# Editing an antibody Fv against a DUF4440 domain-containing protein

Target, a DUF4440 domain-containing protein from Verrucomicrobiota: MFNSPQVVLAAWLDGVNAGEADRLLELYAEGSVLVPTFSEKILNDRVGIEAYFLGLSKRGVSRVTLKEGTLNVLELANGVFALAGLYDWKFQDGELVKARFTFTVNVHKASPITHHHSSVLPRSDS

Starting Fv, numbered sequentially along each chain: VH: EVQLVESGGGLVQPGGSLRLSCAASGFTLSLDRMHWVRQAPGKGLEWVASIFAVLGRIYYADSVKGRFTISADTSKNTAYLQMNSLRAEDTAVYYCARIGWITNLGMDYWGQGTLVTVSS VL: DIQMTQSPSSLSASVGDRVTITCRASQSIGWWLAWYQQKPGKAPKLLIYSGDELQSGVPSRFSGSRSGTDFTLTISSLQPEDFATYYCQQDYRYPYTFGQGTKVEIK

Predicted structure:
Amino acid sequence: MFNSPQVVLAAWLDGVNAGEADRLLELYAEGSVLVPTFSEKILNDRVGIEAYFLGLSKRGVSRVTLKEGTLNVLELANGVFALAGLYDWKFQDGELVKARFTFTVNVHKASPITHHHSSVLPRSDS
Amino acid sequence: EVQLVESGGGLVQPGGSLRLSCAASGFTLSLDRMHWVRQAPGKGLEWVASIFAVLGRIYYADSVKGRFTISADTSKNTAYLQMNSLRAEDTAVYYCARIGWITNLGMDYWGQGTLVTVSS
Amino acid sequence: DIQMTQSPSSLSASVGDRVTITCRASQSIGWWLAWYQQKPGKAPKLLIYSGDELQSGVPSRFSGSRSGTDFTLTISSLQPEDFATYYCQQDYRYPYTFGQGTKVEIK
Repeated sequence: MFNSPQVVLAAWLDGVNAGEADRLLELYAEGSVLVPTFSEKILNDRVGIEAYFLGLSKRGVSRVTLKEGTLNVLELANGVFALAGLYDWKFQDGELVKARFTFTVNVHKASPITHHHSSVLPRSDS
Repeated sequence: EVQLVESGGGLVQPGGSLRLSCAASGFTLSLDRMHWVRQAPGKGLEWVASIFAVLGRIYYADSVKGRFTISADTSKNTAYLQMNSLRAEDTAVYYCARIGWITNLGMDYWGQGTLVTVSS
Repeated sequence: DIQMTQSPSSLSASVGDRVTITCRASQSIGWWLAWYQQKPGKAPKLLIYSGDELQSGVPSRFSGSRSGTDFTLTISSLQPEDFATYYCQQDYRYPYTFGQGTKVEIK
């Protein structure tokens, strides 16, 4: 149960920045779908989602930050929200990957994330 | 405009109590990590306590555990530091500061500080 | 706890000088390091976050870098308003810890 969709996003950011795949997994509903930035697979079960976040920890994710002013929140139904925004992924070697996301969340659920799409920003030049 | 204003400092005897307030404006305090950082006269910065009210997380420096209590009143957009069993070594300017959960950039806004003097 | 060892504790410099301040973490903190500037009687001001990211409104003469657990703040050409005390701080794990500070004084 979450008071707002922003609380769900805060919990997600806290979990990924702590490197705690089990805590992140608890936010994802059974049957949820993750379309991840750092894998070619669409992940539709909890085993796959857990493996993805464990793999990010091994790859050396250091810090994920939401880009100020980019969060948009849309209520779809009572307690169901779409969130969209930009976040930056910084790795231990200093690599910075700029990405965009959507989350679909139901704040009435203990595992509120039902869909999460994340992708690298399109190139603005070459 | 983001603003933090501390109040409640003053002179107190050892063993006494004070309650500091940090009134926030220009943002919703409950969504940010709020911190108390102190600076003894002529000394460096020391982190004291943090609250992330939306996730129910609270942390204390070992030097203040059991004596200080950090809290937040979201209806008043205000954080508090209840300081009990005060000691001479607690004498410092106390700052409140925030880390925005959205920005997650470090302590990007600080109050002006409030002086606590613990002396016989 | 993670100790932050800052050096030097003070330095004297002239306007236009390149100034370098270092900060070493006692264990790995990744990029979870911030730099602050503090002038007498004022609250600290955030300069650099995530080890090398410049805070909005901070002049580009300030920069940060990392090599392992060693972090550096550089002021490329010191200005009159840069005479202050500088602190590093790790925000990786509680308790959050600051370096002891580096006072930059006019020569």

All structures and binding outcomes here are computer predictions, not measurements.

## Trial 1: VH p.Asn104Gly

The edit p.Asn104Gly in CDR-H3 is expected to reduce affinity. VH Asn104 packs against target Thr65 and hydrogen-bonds through its backbone to target Arg63. Glycine keeps the bond but loses the packing, which may account for the cost. The starting Fv remains the working design.

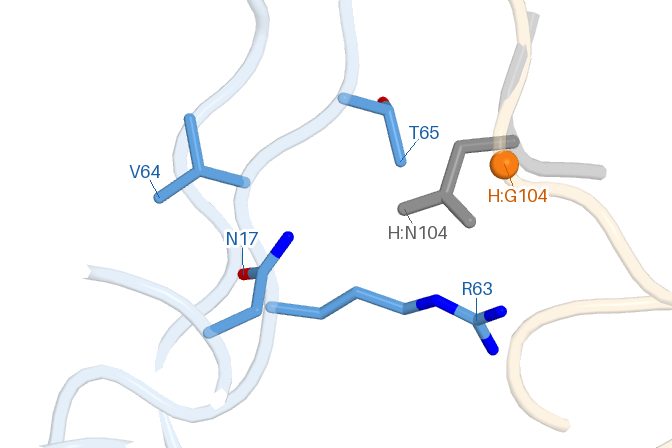
VH p.Asn104Gly near target Arg63 and Thr65, with the old side chain gray, the new one orange and target residues blue. Here and below, any dashes link polar atoms that lie close in one sampled model; the discussion ignores those that don't recur across predictions.

## Trial 2: VL p.Trp32Tyr

With p.Trp32Tyr in CDR-L1, predicted binding is weaker. VL Trp32 lies against target Asn17, Ser62 and Arg63 and donates a hydrogen bond to the Ser62 backbone. The tyrosine variant cannot be placed reliably, so its contacts are unknown, but aromatic character alone seems insufficient. Tryptophan stays.

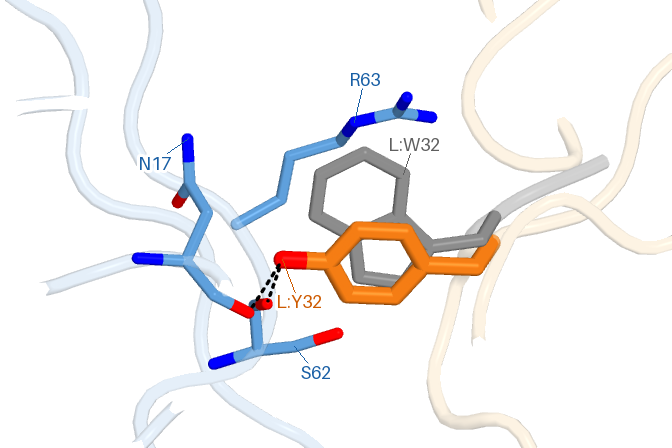
VL p.Trp32Tyr with target Asn17, Ser62 and Arg63.

## Trial 3: VL p.Trp31Glu

The modelled interaction gets much weaker with p.Trp31Glu in CDR-L1. VL Trp31 packs against target Lys90, Gln92 and Gly94 and hydrogen-bonds to the backbone of Phe91 and Gln92, while its own backbone bonds to Ser62. Glutamate has neither the broad ring nor its hydrogen-bond donor, and yields no dependable structure. The edit is dropped.

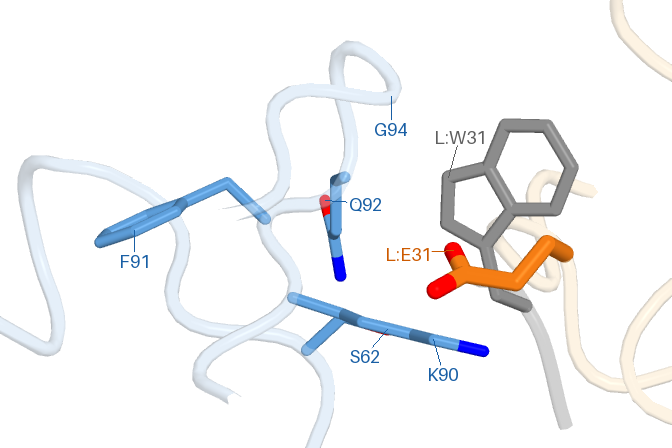
VL p.Trp31Glu with target Ser62, Lys90, Phe91, Gln92 and Gly94.

## Trial 4: VL p.Trp31Ser

At the same position, p.Trp31Ser is predicted to impair binding severely. The binding geometry is again uncertain. Since a small neutral residue also fares badly, losing the indole's packing and hydrogen bonds probably matters more than glutamate's charge. VL Trp31 is retained.

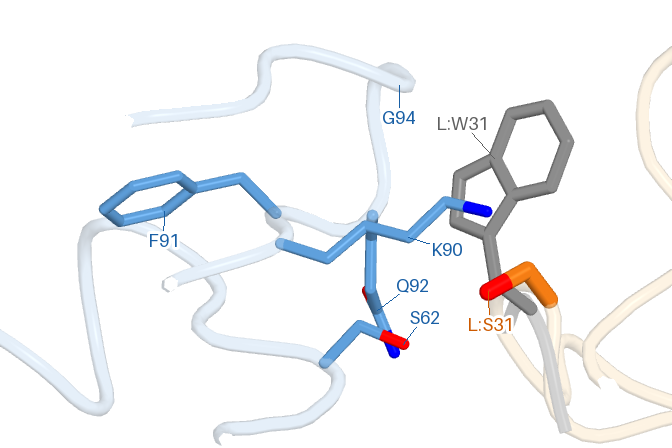
VL p.Trp31Ser with target Ser62, Lys90, Phe91, Gln92 and Gly94.

## Trial 5: VH p.Gly100Arg

In CDR-H3, p.Gly100Arg is expected to enhance affinity greatly. VH Gly100 has no persistent contact with the target, whereas arginine reaches target Glu68 and forms a salt bridge, the likely source of the gain.

Other contacts shift too. VH Phe52, VH Arg57 and VL Ser50 gain packing on target Asp14, Arg23 and Arg63, respectively. VH Thr103 stops packing on Glu68, and VH Asn104 loses its backbone bond to Arg63. This variant becomes the working design.

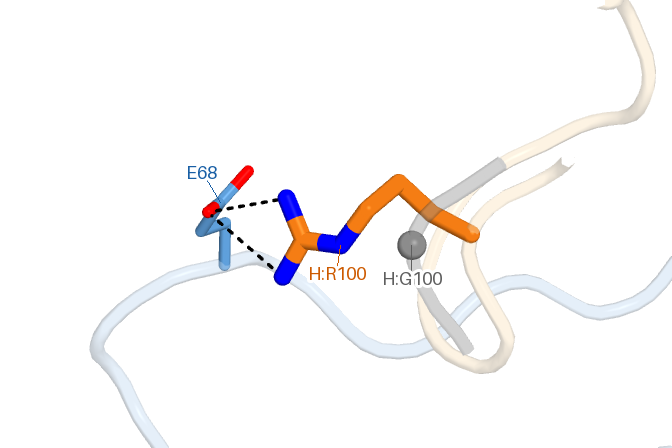
VH p.Gly100Arg with target Glu68.

## Trial 6: VH p.Leu105Gly

Predicted binding is stronger after p.Leu105Gly, also in CDR-H3. Both leucine and glycine only graze target Arg63, so the effect is probably indirect. VH Thr103 gains a backbone hydrogen bond to Arg63, while VH Trp101 loses contact with target Gln6. Glycine may let the loop settle into a better shape, and it joins VH Arg100 in the working design.

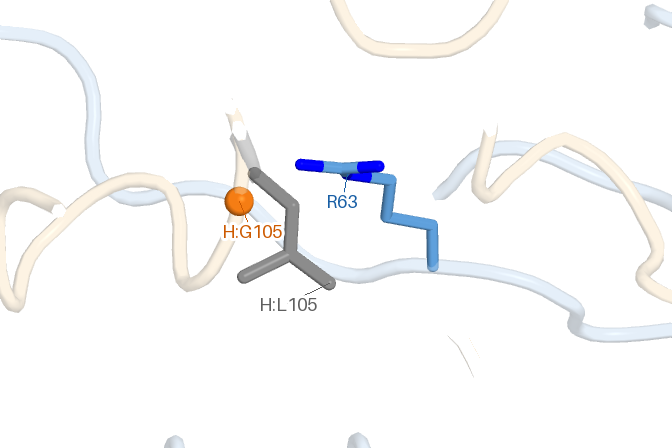
VH p.Leu105Gly with target Arg63.

## Trial 7: VL p.Trp31Glu

Repeated in the updated working design, p.Trp31Glu is predicted to be strongly deleterious. Of the tryptophan's contacts, glutamate keeps only packing against target Lys90, with no salt bridge despite the opposite charges. VL Ser50 also loses its backbone bond to that lysine. The CDR-H3 edits apparently cannot compensate for the missing indole, and tryptophan stays.

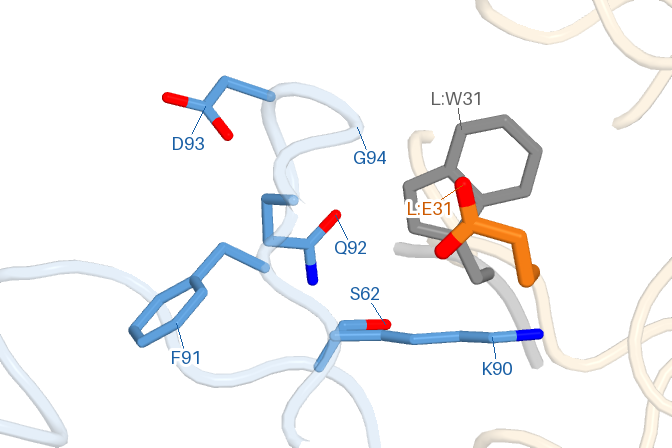
VL p.Trp31Glu with target Ser62 and the stretch from Lys90 to Gly94.

## Trial 8: VH p.Val54Lys

The CDR-H2 edit p.Val54Lys is predicted to impair binding. Valine and lysine both pack against Val7 in a target helix, so the contacts do not explain the difference. An unpaired charge beside a nonpolar side chain is one possible cost. VH Val54 is kept.

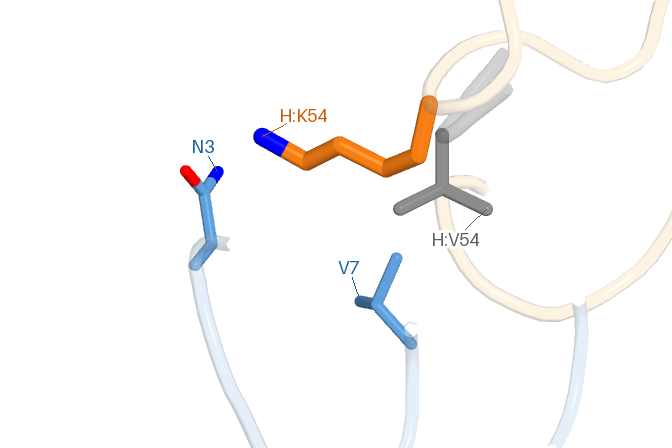
VH p.Val54Lys with target Asn3 and Val7.

## Trial 9: VH p.Arg57Lys

The CDR-H2 edit p.Arg57Lys is predicted to be neutral. VH Arg57 forms a salt bridge with target Asp14 and packs against the like-charged target Arg23. Lysine keeps the bridge and adds another to target Glu20, but loses the packing while remaining close to the charge of Arg23. These changes may cancel, and the working design keeps arginine.

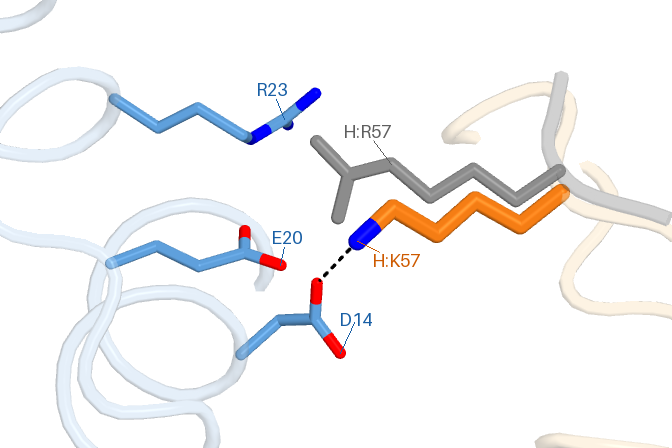
VH p.Arg57Lys with target Asp14, Glu20 and Arg23.

## Trial 10: VL p.Trp32Gln

With p.Trp32Gln, the modelled interaction gets weaker. Glutamine still packs against target Arg63 but loses the tryptophan's contact with Asn17 and its bond to the Ser62 backbone. VH Leu55 also loses packing on target Asp14, and VL Ser50 a hydrogen bond to target Lys90. Together with the tyrosine result, this suggests that the site favors the indole's particular size and donor position. The edit is discarded.

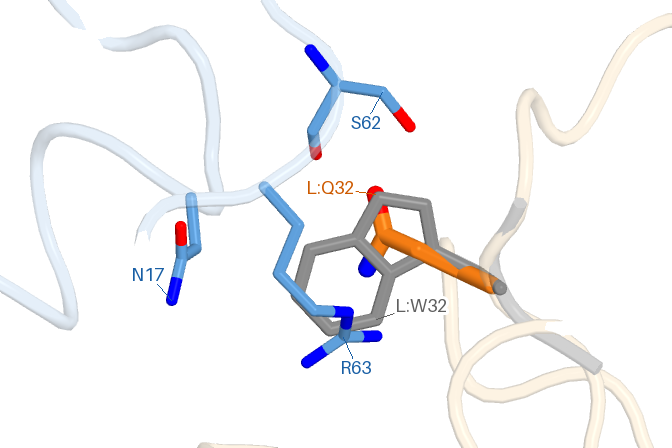
VL p.Trp32Gln with target Asn17, Ser62 and Arg63.

## Trial 11: VH p.Gly105Asn

Affinity is expected to fall with p.Gly105Asn. Like glycine, asparagine hardly reaches target Arg63. VH Trp101 and VL Trp32 gain packing on target Gln6 and Ser62, respectively, but VH Leu31 loses it on Val7 and VL Ser50 on Arg63. The backbone bond from VH Thr103 to Arg63 also disappears. Since leucine lacks that bond too, a side chain here may hinder the favorable loop shape. Glycine remains.

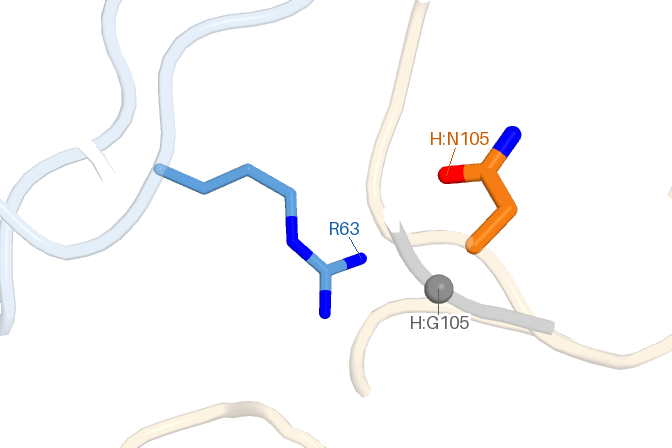
VH p.Gly105Asn with target Arg63.

## Trial 12: VH p.Trp101Leu

Predicted binding is far weaker with p.Trp101Leu in CDR-H3. VH Trp101 covers a hydrophobic patch formed by target Leu9, Ala10, Leu13, Leu66 and Leu71. The leucine variant gives no trustworthy model of the complex. Although nonpolar, leucine is probably too small to span the patch, and it is not adopted.

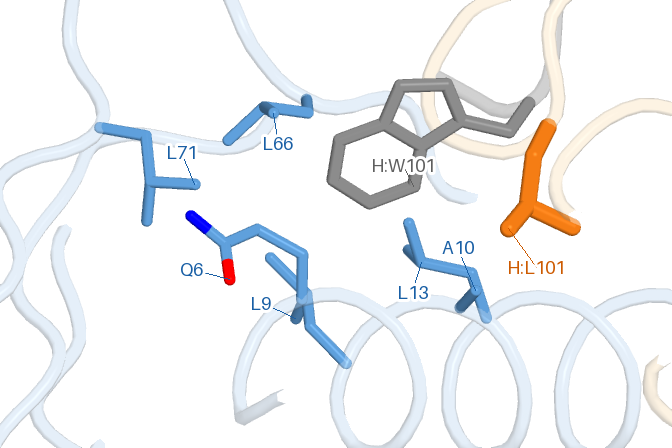
VH p.Trp101Leu with target Gln6, Leu9, Ala10, Leu13, Leu66 and Leu71.

## Trial 13: VL p.Asp52Asn

In CDR-L2, p.Asp52Asn leaves predicted binding essentially unchanged. The salt bridge from VL Asp52 to target Lys90 becomes a hydrogen bond. A neutral partner may suffice because neighboring VL Glu53 also offers that lysine a negative charge. The working design keeps aspartate.

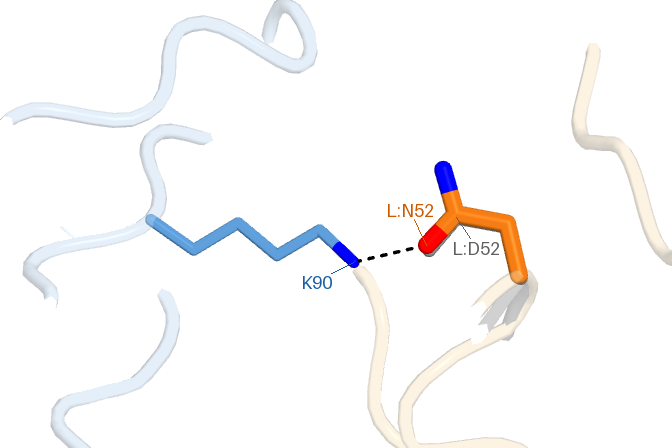
VL p.Asp52Asn with target Lys90.

## Trial 14: VH p.Arg33Trp

The edit p.Arg33Trp in CDR-H1 is predicted to be deleterious. VH Arg33 forms a salt bridge with target Asp14, which tryptophan merely brushes. VH Phe52 and VH Leu55 also lose their packing on Asp14, as does VH Leu31 on target Val7. The bulky ring seems to unsettle its neighbors while removing a complementary charge, and arginine is retained.

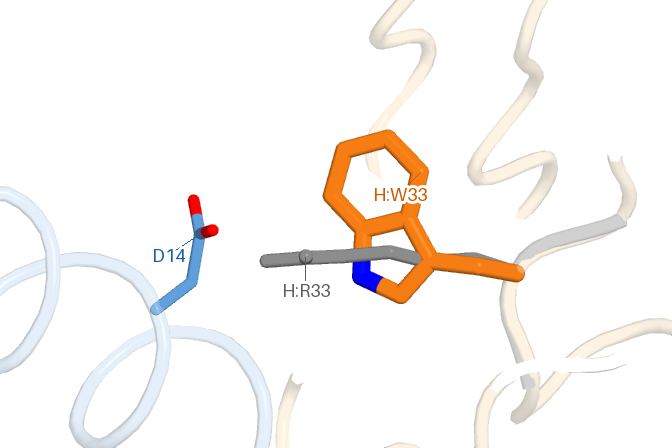
VH p.Arg33Trp with target Asp14.

## Trial 15: VL p.Ser50Arg

In CDR-L2, p.Ser50Arg is expected to reduce affinity. VL Ser50 packs against target Arg63 and hydrogen-bonds to target Lys90. Arginine gives up the Lys90 bonds, packs against target Arg63 and Thr65, and makes a backbone hydrogen bond with Arg63, bringing two positive charges together.

VL Asp52 and VL Glu53 gain salt bridges to Arg63. However, VH Ile102 and VH Thr103 lose their backbone bonds to target Leu66 and Arg63, and VH Leu55 loses packing on Asp14. Repulsion and the disturbance of CDR-H3 plausibly outweigh the new bridges. Serine stays.

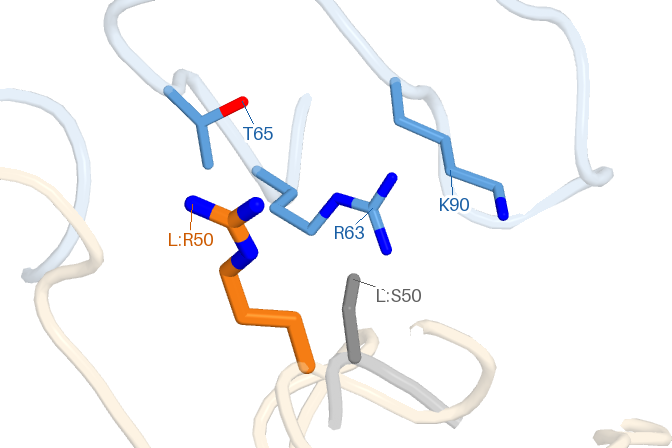
VL p.Ser50Arg with target Arg63, Thr65 and Lys90.

## Trial 16: VH p.Leu31Phe

The CDR-H1 edit p.Leu31Phe is predicted to improve binding. VH Leu31 packs against Gln6 and Val7 on a target helix, and phenylalanine keeps both contacts while reaching Ala10, one turn further along. The wider nonpolar coverage probably outweighs the loss of VH Phe52 packing on target Asp14. The edit enters the working design.

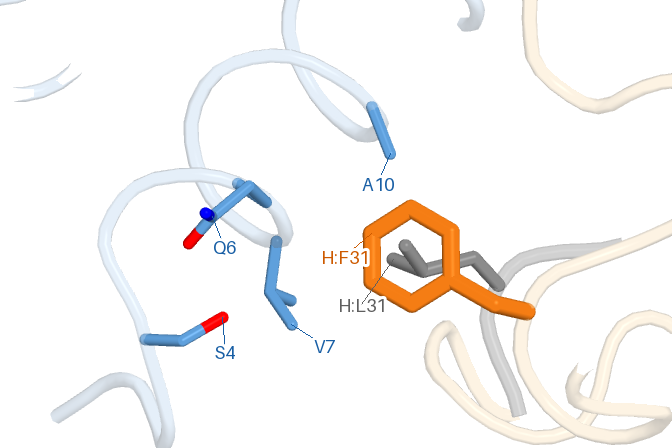
VH p.Leu31Phe with target Ser4, Gln6, Val7 and Ala10.

## Trial 17: VH p.Asn104Asp

The modelled interaction gets weaker with p.Asn104Asp. VH Asn104 now only skims target Arg63 and Thr65. Aspartate makes a backbone hydrogen bond with Arg63, and VL Trp32 gains packing on target Ser62, but VL Asp91 loses its salt bridge to Arg63. Since glycine also weakens predicted binding, the neutral amide may help keep this region suitably arranged. Asparagine is kept.

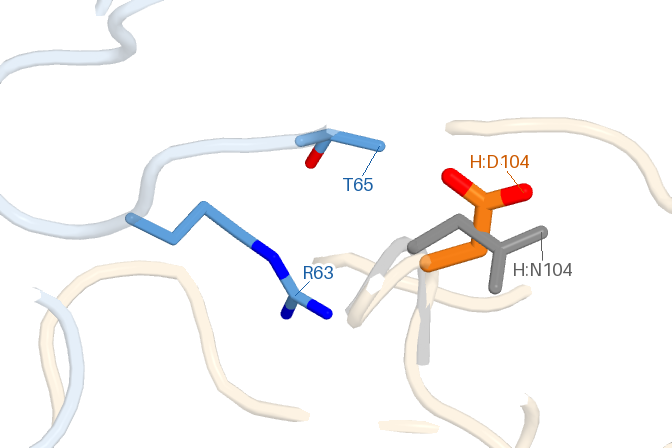
VH p.Asn104Asp with target Arg63 and Thr65.

## The final design

The best design overall carries VH p.Leu31Phe, p.Gly100Arg and p.Leu105Gly, with VL unchanged. Its interface is modelled with confidence, and its predicted binding is far stronger than that of the starting Fv.

Final sequence: VH: EVQLVESGGGLVQPGGSLRLSCAASGFTLSFDRMHWVRQAPGKGLEWVASIFAVLGRIYYADSVKGRFTISADTSKNTAYLQMNSLRAEDTAVYYCARIRWITNGGMDYWGQGTLVTVSS VL: DIQMTQSPSSLSASVGDRVTITCRASQSIGWWLAWYQQKPGKAPKLLIYSGDELQSGVPSRFSGSRSGTDFTLTISSLQPEDFATYYCQQDYRYPYTFGQGTKVEIK

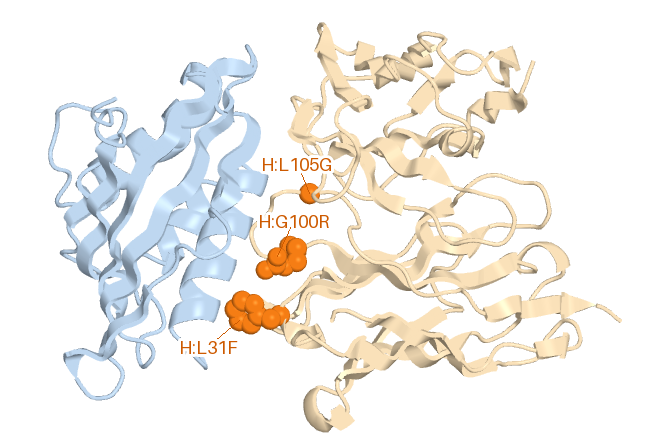
The final complex, with the target pale blue, the binder pale orange and side chains that differ from the start shown as orange spheres.

## What this target wants from a binder

The predictions favor three tryptophans: VH Trp101 on the target's leucine-rich patch, VL Trp31 against target Lys90 to Gly94, and VL Trp32 beside target Asn17, Ser62 and Arg63. Phenylalanine at VH 31 extends the packing along the target helix.

They also favor complementary charges, with VH Arg100 facing target Glu68, VH Arg33 and either arginine or lysine at VH 57 facing target Asp14, and VL Asp91 facing target Arg63. Target Lys90 pairs with VL Glu53 and accepts aspartate or asparagine at VL 52. In CDR-H3, asparagine at VH 104 and glycine at VH 105 are preferred, perhaps because they help the loop's backbone bond to the target strand from Arg63 to Leu66.

The predictions argue against shrinking any of the three tryptophans, trading VH Arg33 for aromatic bulk, placing lysine at VH 54 beside target Val7, or crowding target Arg63 with an arginine at VL 50.